The surface this nanobody covers is largely helical, a mix of leucines, phenylalanines and acidic glutamates, with a tryptophan on a loop near the end of the chain. It belongs to a cytoplasmic protein from Bacillales. Nothing here is measured: the structures and the effects on binding are all computed predictions.

The target sequence is: MKKFIELIIGDLESKKEYKAFMKKVNSLPKDYAFVFKKIQKYMWNFGYGFGEEILTLYELFEASAAEGKHVLDVTGEDVAAFADELMALSKLDGESECIVEQQVKIWTNKQ

The starting nanobody is: QVQLQESGGGLVQPGSSLRLSCAASGFLFSGFPMHWVRQAPGKGPEWVSIIKGKSGNTWYATSVKGRFSISRDNPSKTLYLQMNSLRPEDSAVYYCARFVFGSKRLKLIRGGLNYRGQGTQVTVSS

A model of the two together, with the target as the first chain:
Amino acid sequence: MKKFIELIIGDLESKKEYKAFMKKVNSLPKDYAFVFKKIQKYMWNFGYGFGEEILTLYELFEASAAEGKHVLDVTGEDVAAFADELMALSKLDGESECIVEQQVKIWTNKQ
Amino acid sequence: QVQLQESGGGLVQPGSSLRLSCAASGFLFSGFPMHWVRQAPGKGPEWVSIIKGKSGNTWYATSVKGRFSISRDNPSKTLYLQMNSLRPEDSAVYYCARFVFGSKRLKLIRGGLNYRGQGTQVTVSS
């Protein structure tokens, strides 16, 4: 818990952002908010804090809840396996350039 | 609502420099990696560069490494691309983008959570 906060939230503005973020999480439907916090706690044990992975999770849950999906339809029954996938979000480097270009080509603009 | 708006493109000679800007709003900019992607006429989109939100770590496509520099200013929610030693083959519409690559289960993120702006035209011609 303290390592998560210290690693990700280092100043007063960052702490305000985290509090505002958690208010948004608590505004999700109860099932989504519950599962979100379970994933967050699980990820904390691996050093994943307030970063792109947890922000991506929130946006996925917000969109999925708005579509009327059940939270387990999004994560599957093995929520820990889903969290592992989330922590493995792709990271670009020189060896990954071809994969990134393939993903960019199939990505559709929502503009 | 996520919004991205690029600016700073133009017509320049080979060897020139340009600095592109991207104004972001509607999301916690500092927490997300940001990308530059470009698309030349008649070609598919080509990834250019990424900068991570918290760490600030950067990576570049081979075609631009050493010539282009990505940066961000998190307080102003602005992404930049400094383009030096421009070549005719750099001519394209340049987009700033927020997108996530993921595993099979995170595939749902690609279609619903990936964003780009309208683009800014860069033309390098003698």

Numbering runs sequentially along each chain, not by an antibody scheme. Every mutation is in the nanobody and is made on the parent sequence, the best design so far.

What happens with I50T+N114V, in CDR2 and CDR3? Predicted binding is weaker. In the parent sequence, binder N114 rests against target W107, while binder I50 has no steady partner. The mutant cannot be placed reliably, so the cause is unclear.

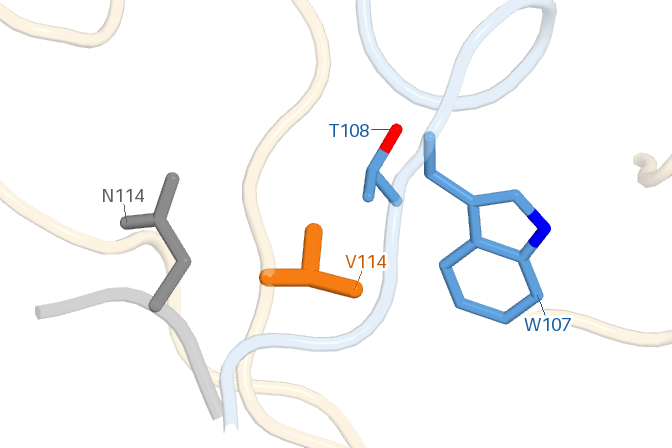
N114V is shown near target W107 and T108, with the old side chain gray, the new one orange and target residues blue. These views use one predicted model apiece and draw its polar contacts as dashes; the text counts only contacts that most of the models share.

How does S30R+G112N, in CDR1 and CDR3, compare? It is predicted to be neutral, and the parent sequence stays. Serine only grazes target E17, whereas arginine forms a salt bridge with it and a hydrogen bond to target S14. The asparagine brushes target E67 and K110. Perhaps the new polar bonds only repay the cost of shedding water.

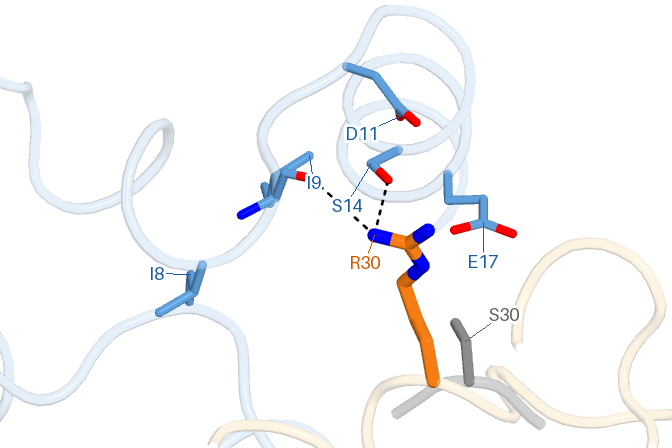
S30R is shown with target D11, S14 and E17.

What about F99M+R105H, both in CDR3? The modelled interaction hardly changes, and neither mutation is kept. Methionine retains phenylalanine's contact with target V104 but loses W107. Histidine stays against target F82 and replaces arginine's salt bridge to E85 with a hydrogen bond, suggesting that a full positive charge is dispensable here.

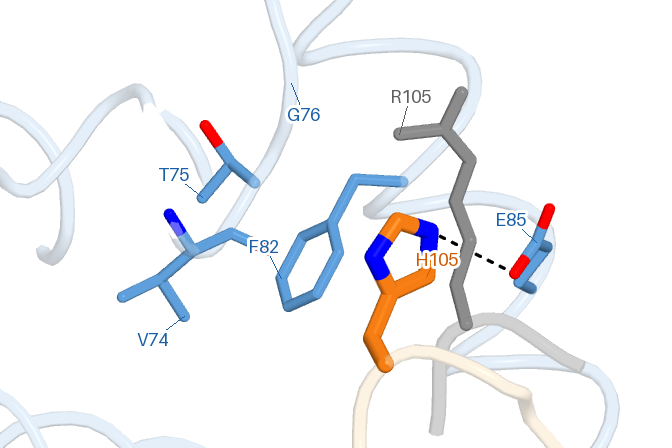
R105H is shown with target V74, F82 and E85.

Does P33S+V100N, in CDR1 and CDR3, make a difference? Predicted binding is about the same, so the parent sequence stands. Serine hydrogen-bonds to target E52 where proline packed, but binder G31 loses its backbone bond to that residue. Asparagine only skims target L89, which valine pressed against. Gains and losses may cancel.

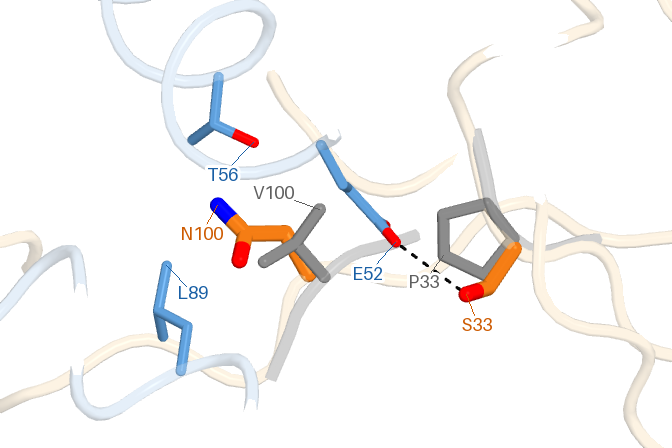
P33S and V100N are shown with target E52, T56 and L89.

What would you expect of I109P+N114D in CDR3? The pair is predicted to be highly deleterious. Isoleucine lay against target L60 and asparagine against target W107, and no dependable arrangement emerges for the mutant. Proline may distort the loop, or aspartate's charge may suit this acidic surface poorly.

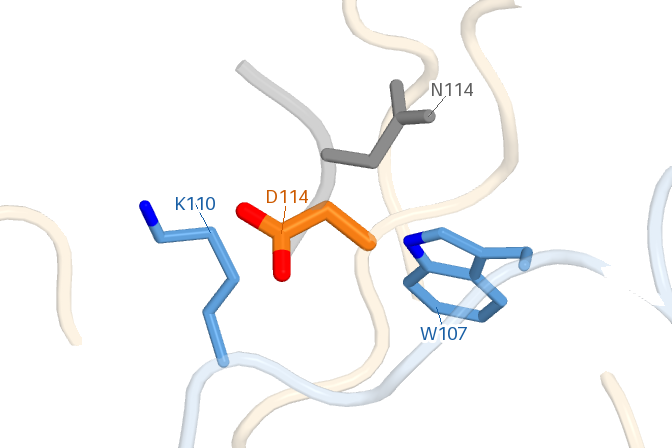
N114D, laid onto the parent sequence's pose, is shown with target W107 and K110.

And if two leucines change, as in L28V+L106M? The modelled interaction gets weaker. Binder L28 in CDR1 meets target E17, F50 and L55, while binder L106 in CDR3 sits among target F82, L86 and L89. The new contacts are uncertain, but both replacements are hydrophobic, so shape may matter at one site or both.

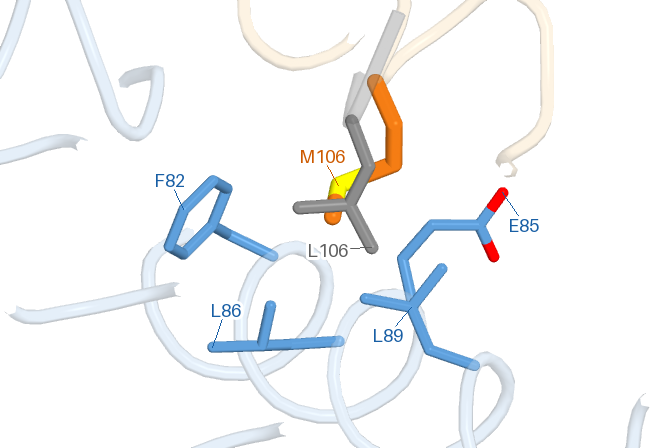
L106M is shown with target F82, L86 and L89.

Where does L28Y+K54P, in CDR1 and CDR2, lead? It is expected to hurt. Tyrosine could crowd leucine's place beside target F50 and L55, and proline could strain CDR2, where lysine just reached target F50. With no trustworthy structure for the mutant, both ideas remain guesses.

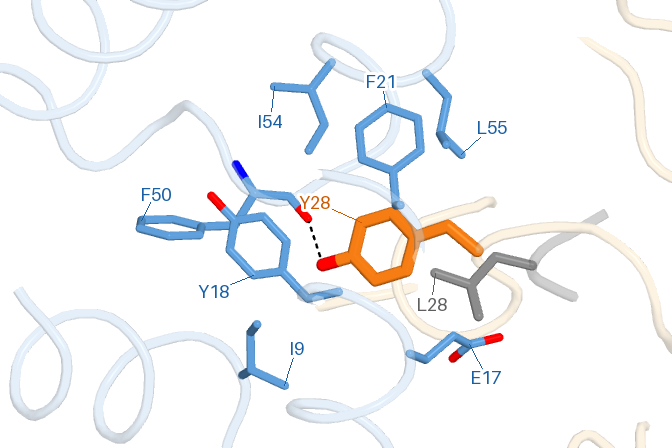
L28Y is shown with target E17, F50 and L55.

What does F101Y+R110S do in CDR3? It is predicted to improve binding and becomes the parent sequence. The aromatic ring moves from target V100 and Q103 to L92. Serine lightly touches target L60, where arginine had no lasting contact, and neighboring binder I109 gains target F82. That repacking may outweigh the loss of binder G31's bond to target E52 and binder V100's contact with target L89, though neither mutation can be credited alone.

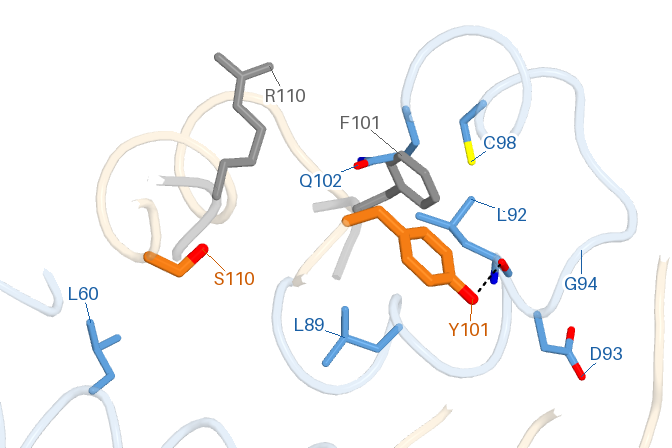
F101Y and R110S are shown with target L60, L89 and L92.

How does this parent sequence take F32I+R105S, in CDR1 and CDR3? Predicted binding is much weaker. Phenylalanine covered target L55, while arginine hydrogen-bonded to the target backbone at V74 and T75 and lay along E85. The mutant's position is unresolved, but the smaller side chains plausibly fall short of these partners.

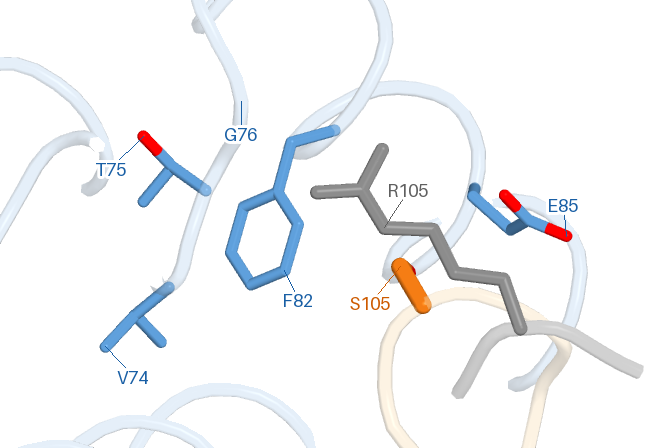
R105S is shown with target V74, T75 and E85.

What of F32N+N57Y, in CDR1 and CDR2? This mutant is expected to hurt badly, and it yields no reliable complex. Binder N57 had no regular partner, so suspicion falls on putting polar asparagine where phenylalanine met target L55. The added tyrosine could also contribute.

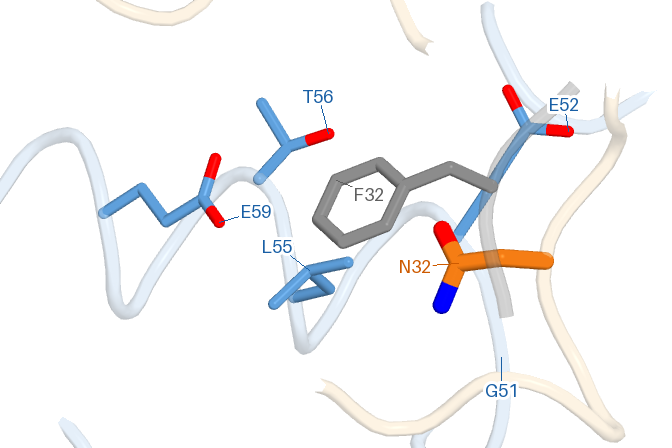
F32N is shown with target E52, L55 and T56.

What follows from adjacent tyrosines in CDR3, L106Y+K107Y? The modelled interaction gets far weaker. Leucine nestled against target L86 and L89, while lysine made no consistent contact. Where the tyrosines settle is unknown, though their bulk or a buried hydroxyl might disturb this hydrophobic patch.

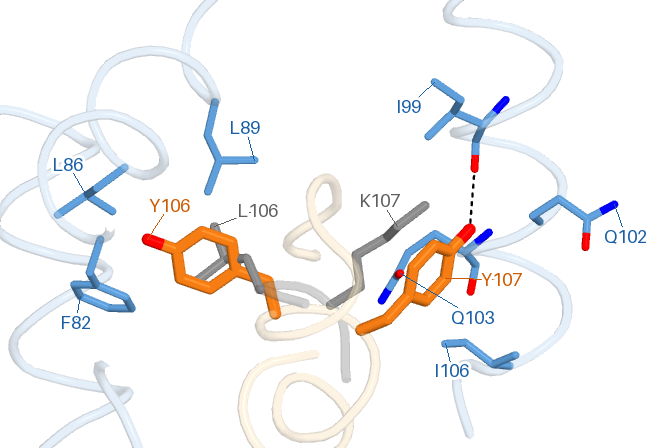
L106Y and K107Y are shown with target F82, L86, L89 and Q103.

Further along CDR3, how does L113M+Y115S fare? It is predicted to impair binding. Methionine keeps leucine's contact with target E59 but exchanges L60 for T56. Serine grazes target W107, replacing a tyrosine with no stable partner. Losing target L60 may be the cost, even though binder F32 gains target T56 and E59.

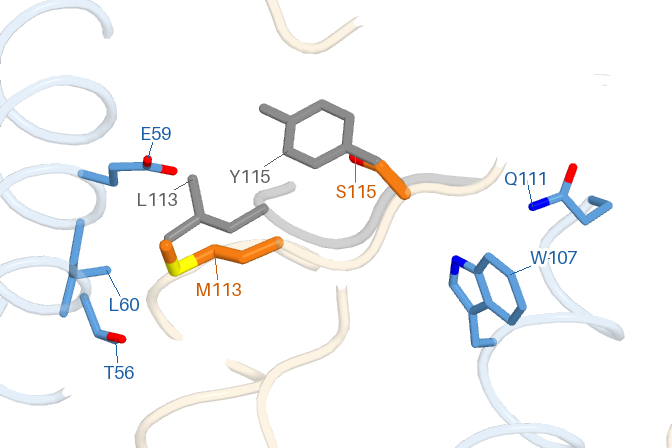
L113M and Y115S are shown with target T56, E59, L60 and W107.

Which way does R105Y+L106F in CDR3 go? Predicted binding is weaker. Tyrosine lies against target F82 and E85 but lacks arginine's bonds to the target backbone. Phenylalanine keeps target L86 and L89 and adds F82 and L60, while binder L113 loses target L60. The extra packing apparently fails to make up for what is lost.

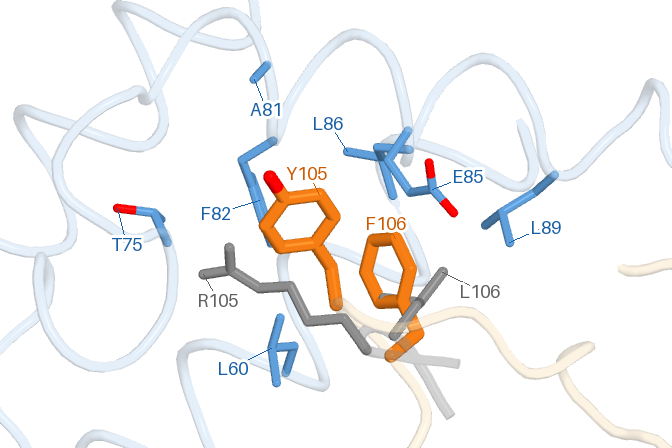
R105Y and L106F are shown with target L60, F82, E85 and L89.

What is the effect of F99L+Y101G, also in CDR3? The modelled interaction gets stronger, and both mutations carry forward. Leucine meets target W107, whereas phenylalanine had no steady contact in this parent sequence. Glycine gives up target L92 and only brushes L89. The nanobody shifts, restoring binder G31's backbone bond to target E52 and bringing binder V100 onto target T56, so less bulk may let it seat better.

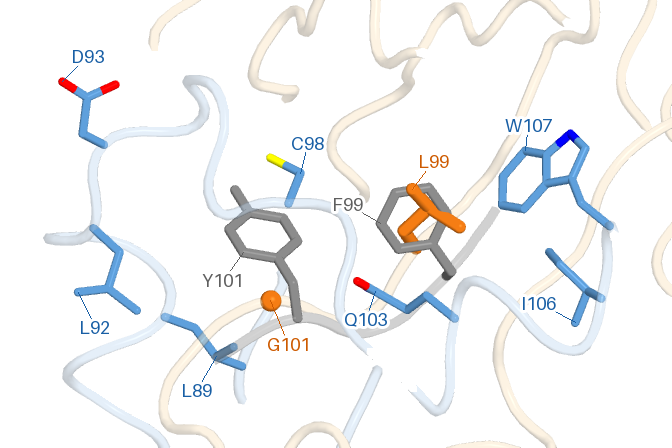
F99L and Y101G are shown with target L89, L92 and W107.

How about K52N+R105Q, in CDR2 and CDR3? The pair is predicted to impair binding severely. Lysine hydrogen-bonded to the target backbone at L89, and arginine did so at T75 while forming a salt bridge with target E85. The mutant has no well-defined placement, but shorter, neutral amides may be unable to maintain these links.

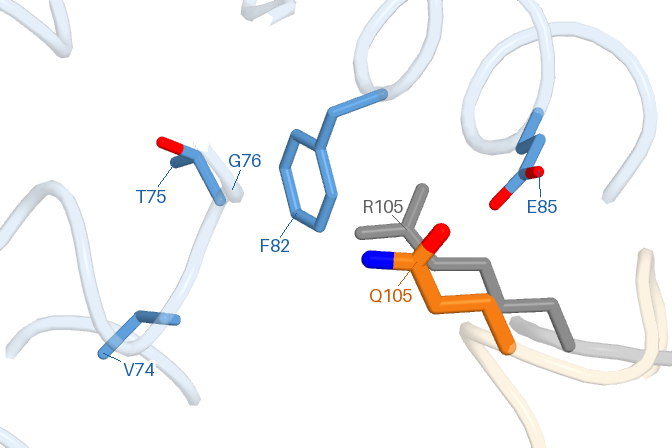
R105Q is shown with target T75, F82 and E85.

What does A97V+L99W bring to the start of CDR3? It is predicted to be deleterious. Both positions still touch target W107, and tryptophan also reaches target V100, Q103 and V104. However, the nanobody moves, and its own V100 loses target T56 and a backbone bond to target Q103. The larger side chains may push the loop out of place.

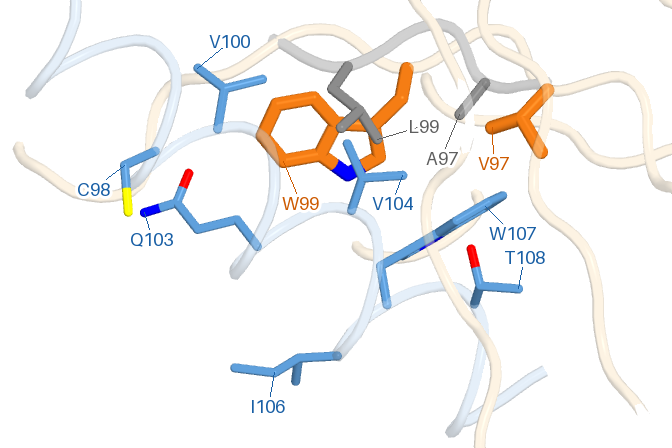
A97V and L99W are shown with target Q103, V104 and W107.

And G31S+R105H, in CDR1 and CDR3? Predicted binding is stronger, and the mutant is kept. Serine rests on target G51 in place of glycine's backbone bond to target E52. Histidine trades arginine's salt bridge and its bond to target T75 for packing against target F82 and a hydrogen bond to E85. Binder F32 gains target E52, and the backbone of binder L106 bonds to target E85. Since R105H also appears in a neutral pair, the gain may depend on its company.

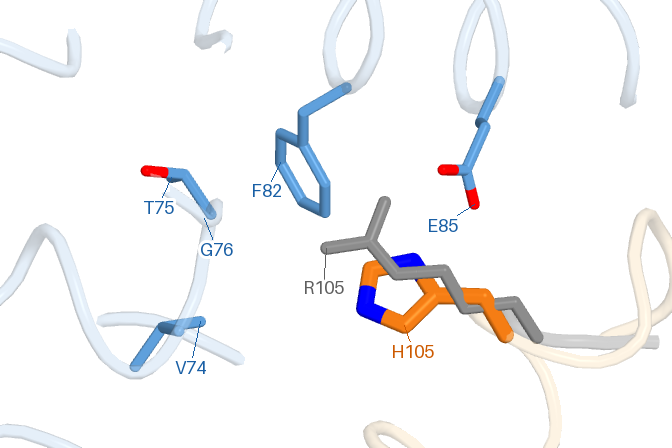
R105H is shown with target T75, F82 and E85.

This mutant is the best overall, differing from the start by G31S+F99L+F101G+R105H+R110S. Its predicted binding is much stronger than the starting nanobody's, with moderate confidence in the modelled interface.

Its sequence is: QVQLQESGGGLVQPGSSLRLSCAASGFLFSSFPMHWVRQAPGKGPEWVSIIKGKSGNTWYATSVKGRFSISRDNPSKTLYLQMNSLRPEDSAVYYCARLVGGSKHLKLISGGLNYRGQGTQVTVSS

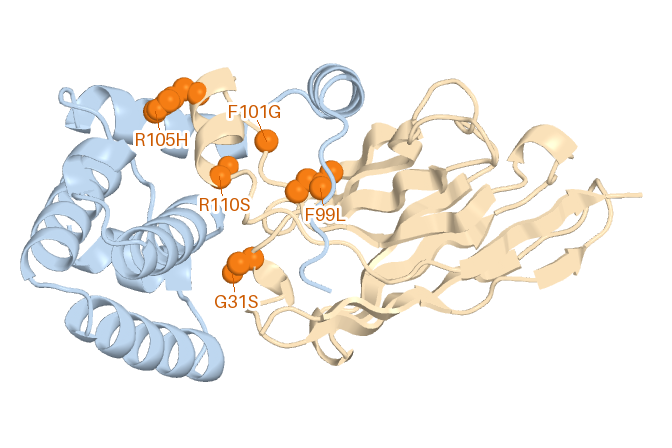
The final complex is shown with the target pale blue, the binder pale orange and side chains that differ from the start as orange spheres.

So what does this target want? Because mutations come in pairs, preferences at single positions are inferences. The predictions favor hydrophobic side chains on the helices: binder L28 and F32 against target L55, binder L106 among target F82, L86 and L89, and binder I109 and L113 over target L60. They favor histidine or arginine at binder position 105, able to both pack and hydrogen-bond around target E85. Binder R98 pairs with target E59 and binder S103 bonds to target E85, although neither is varied.

The predictions also favor modest bulk at binder positions 97, 99 and 101, and serine at 31 and 110. They disfavor mutants that replace the hydrophobic residues above, put aromatics at binder position 106, put serine, glutamine or tyrosine at 105, or alter binder N114. Added contacts alone are a poor guide to stronger predicted binding.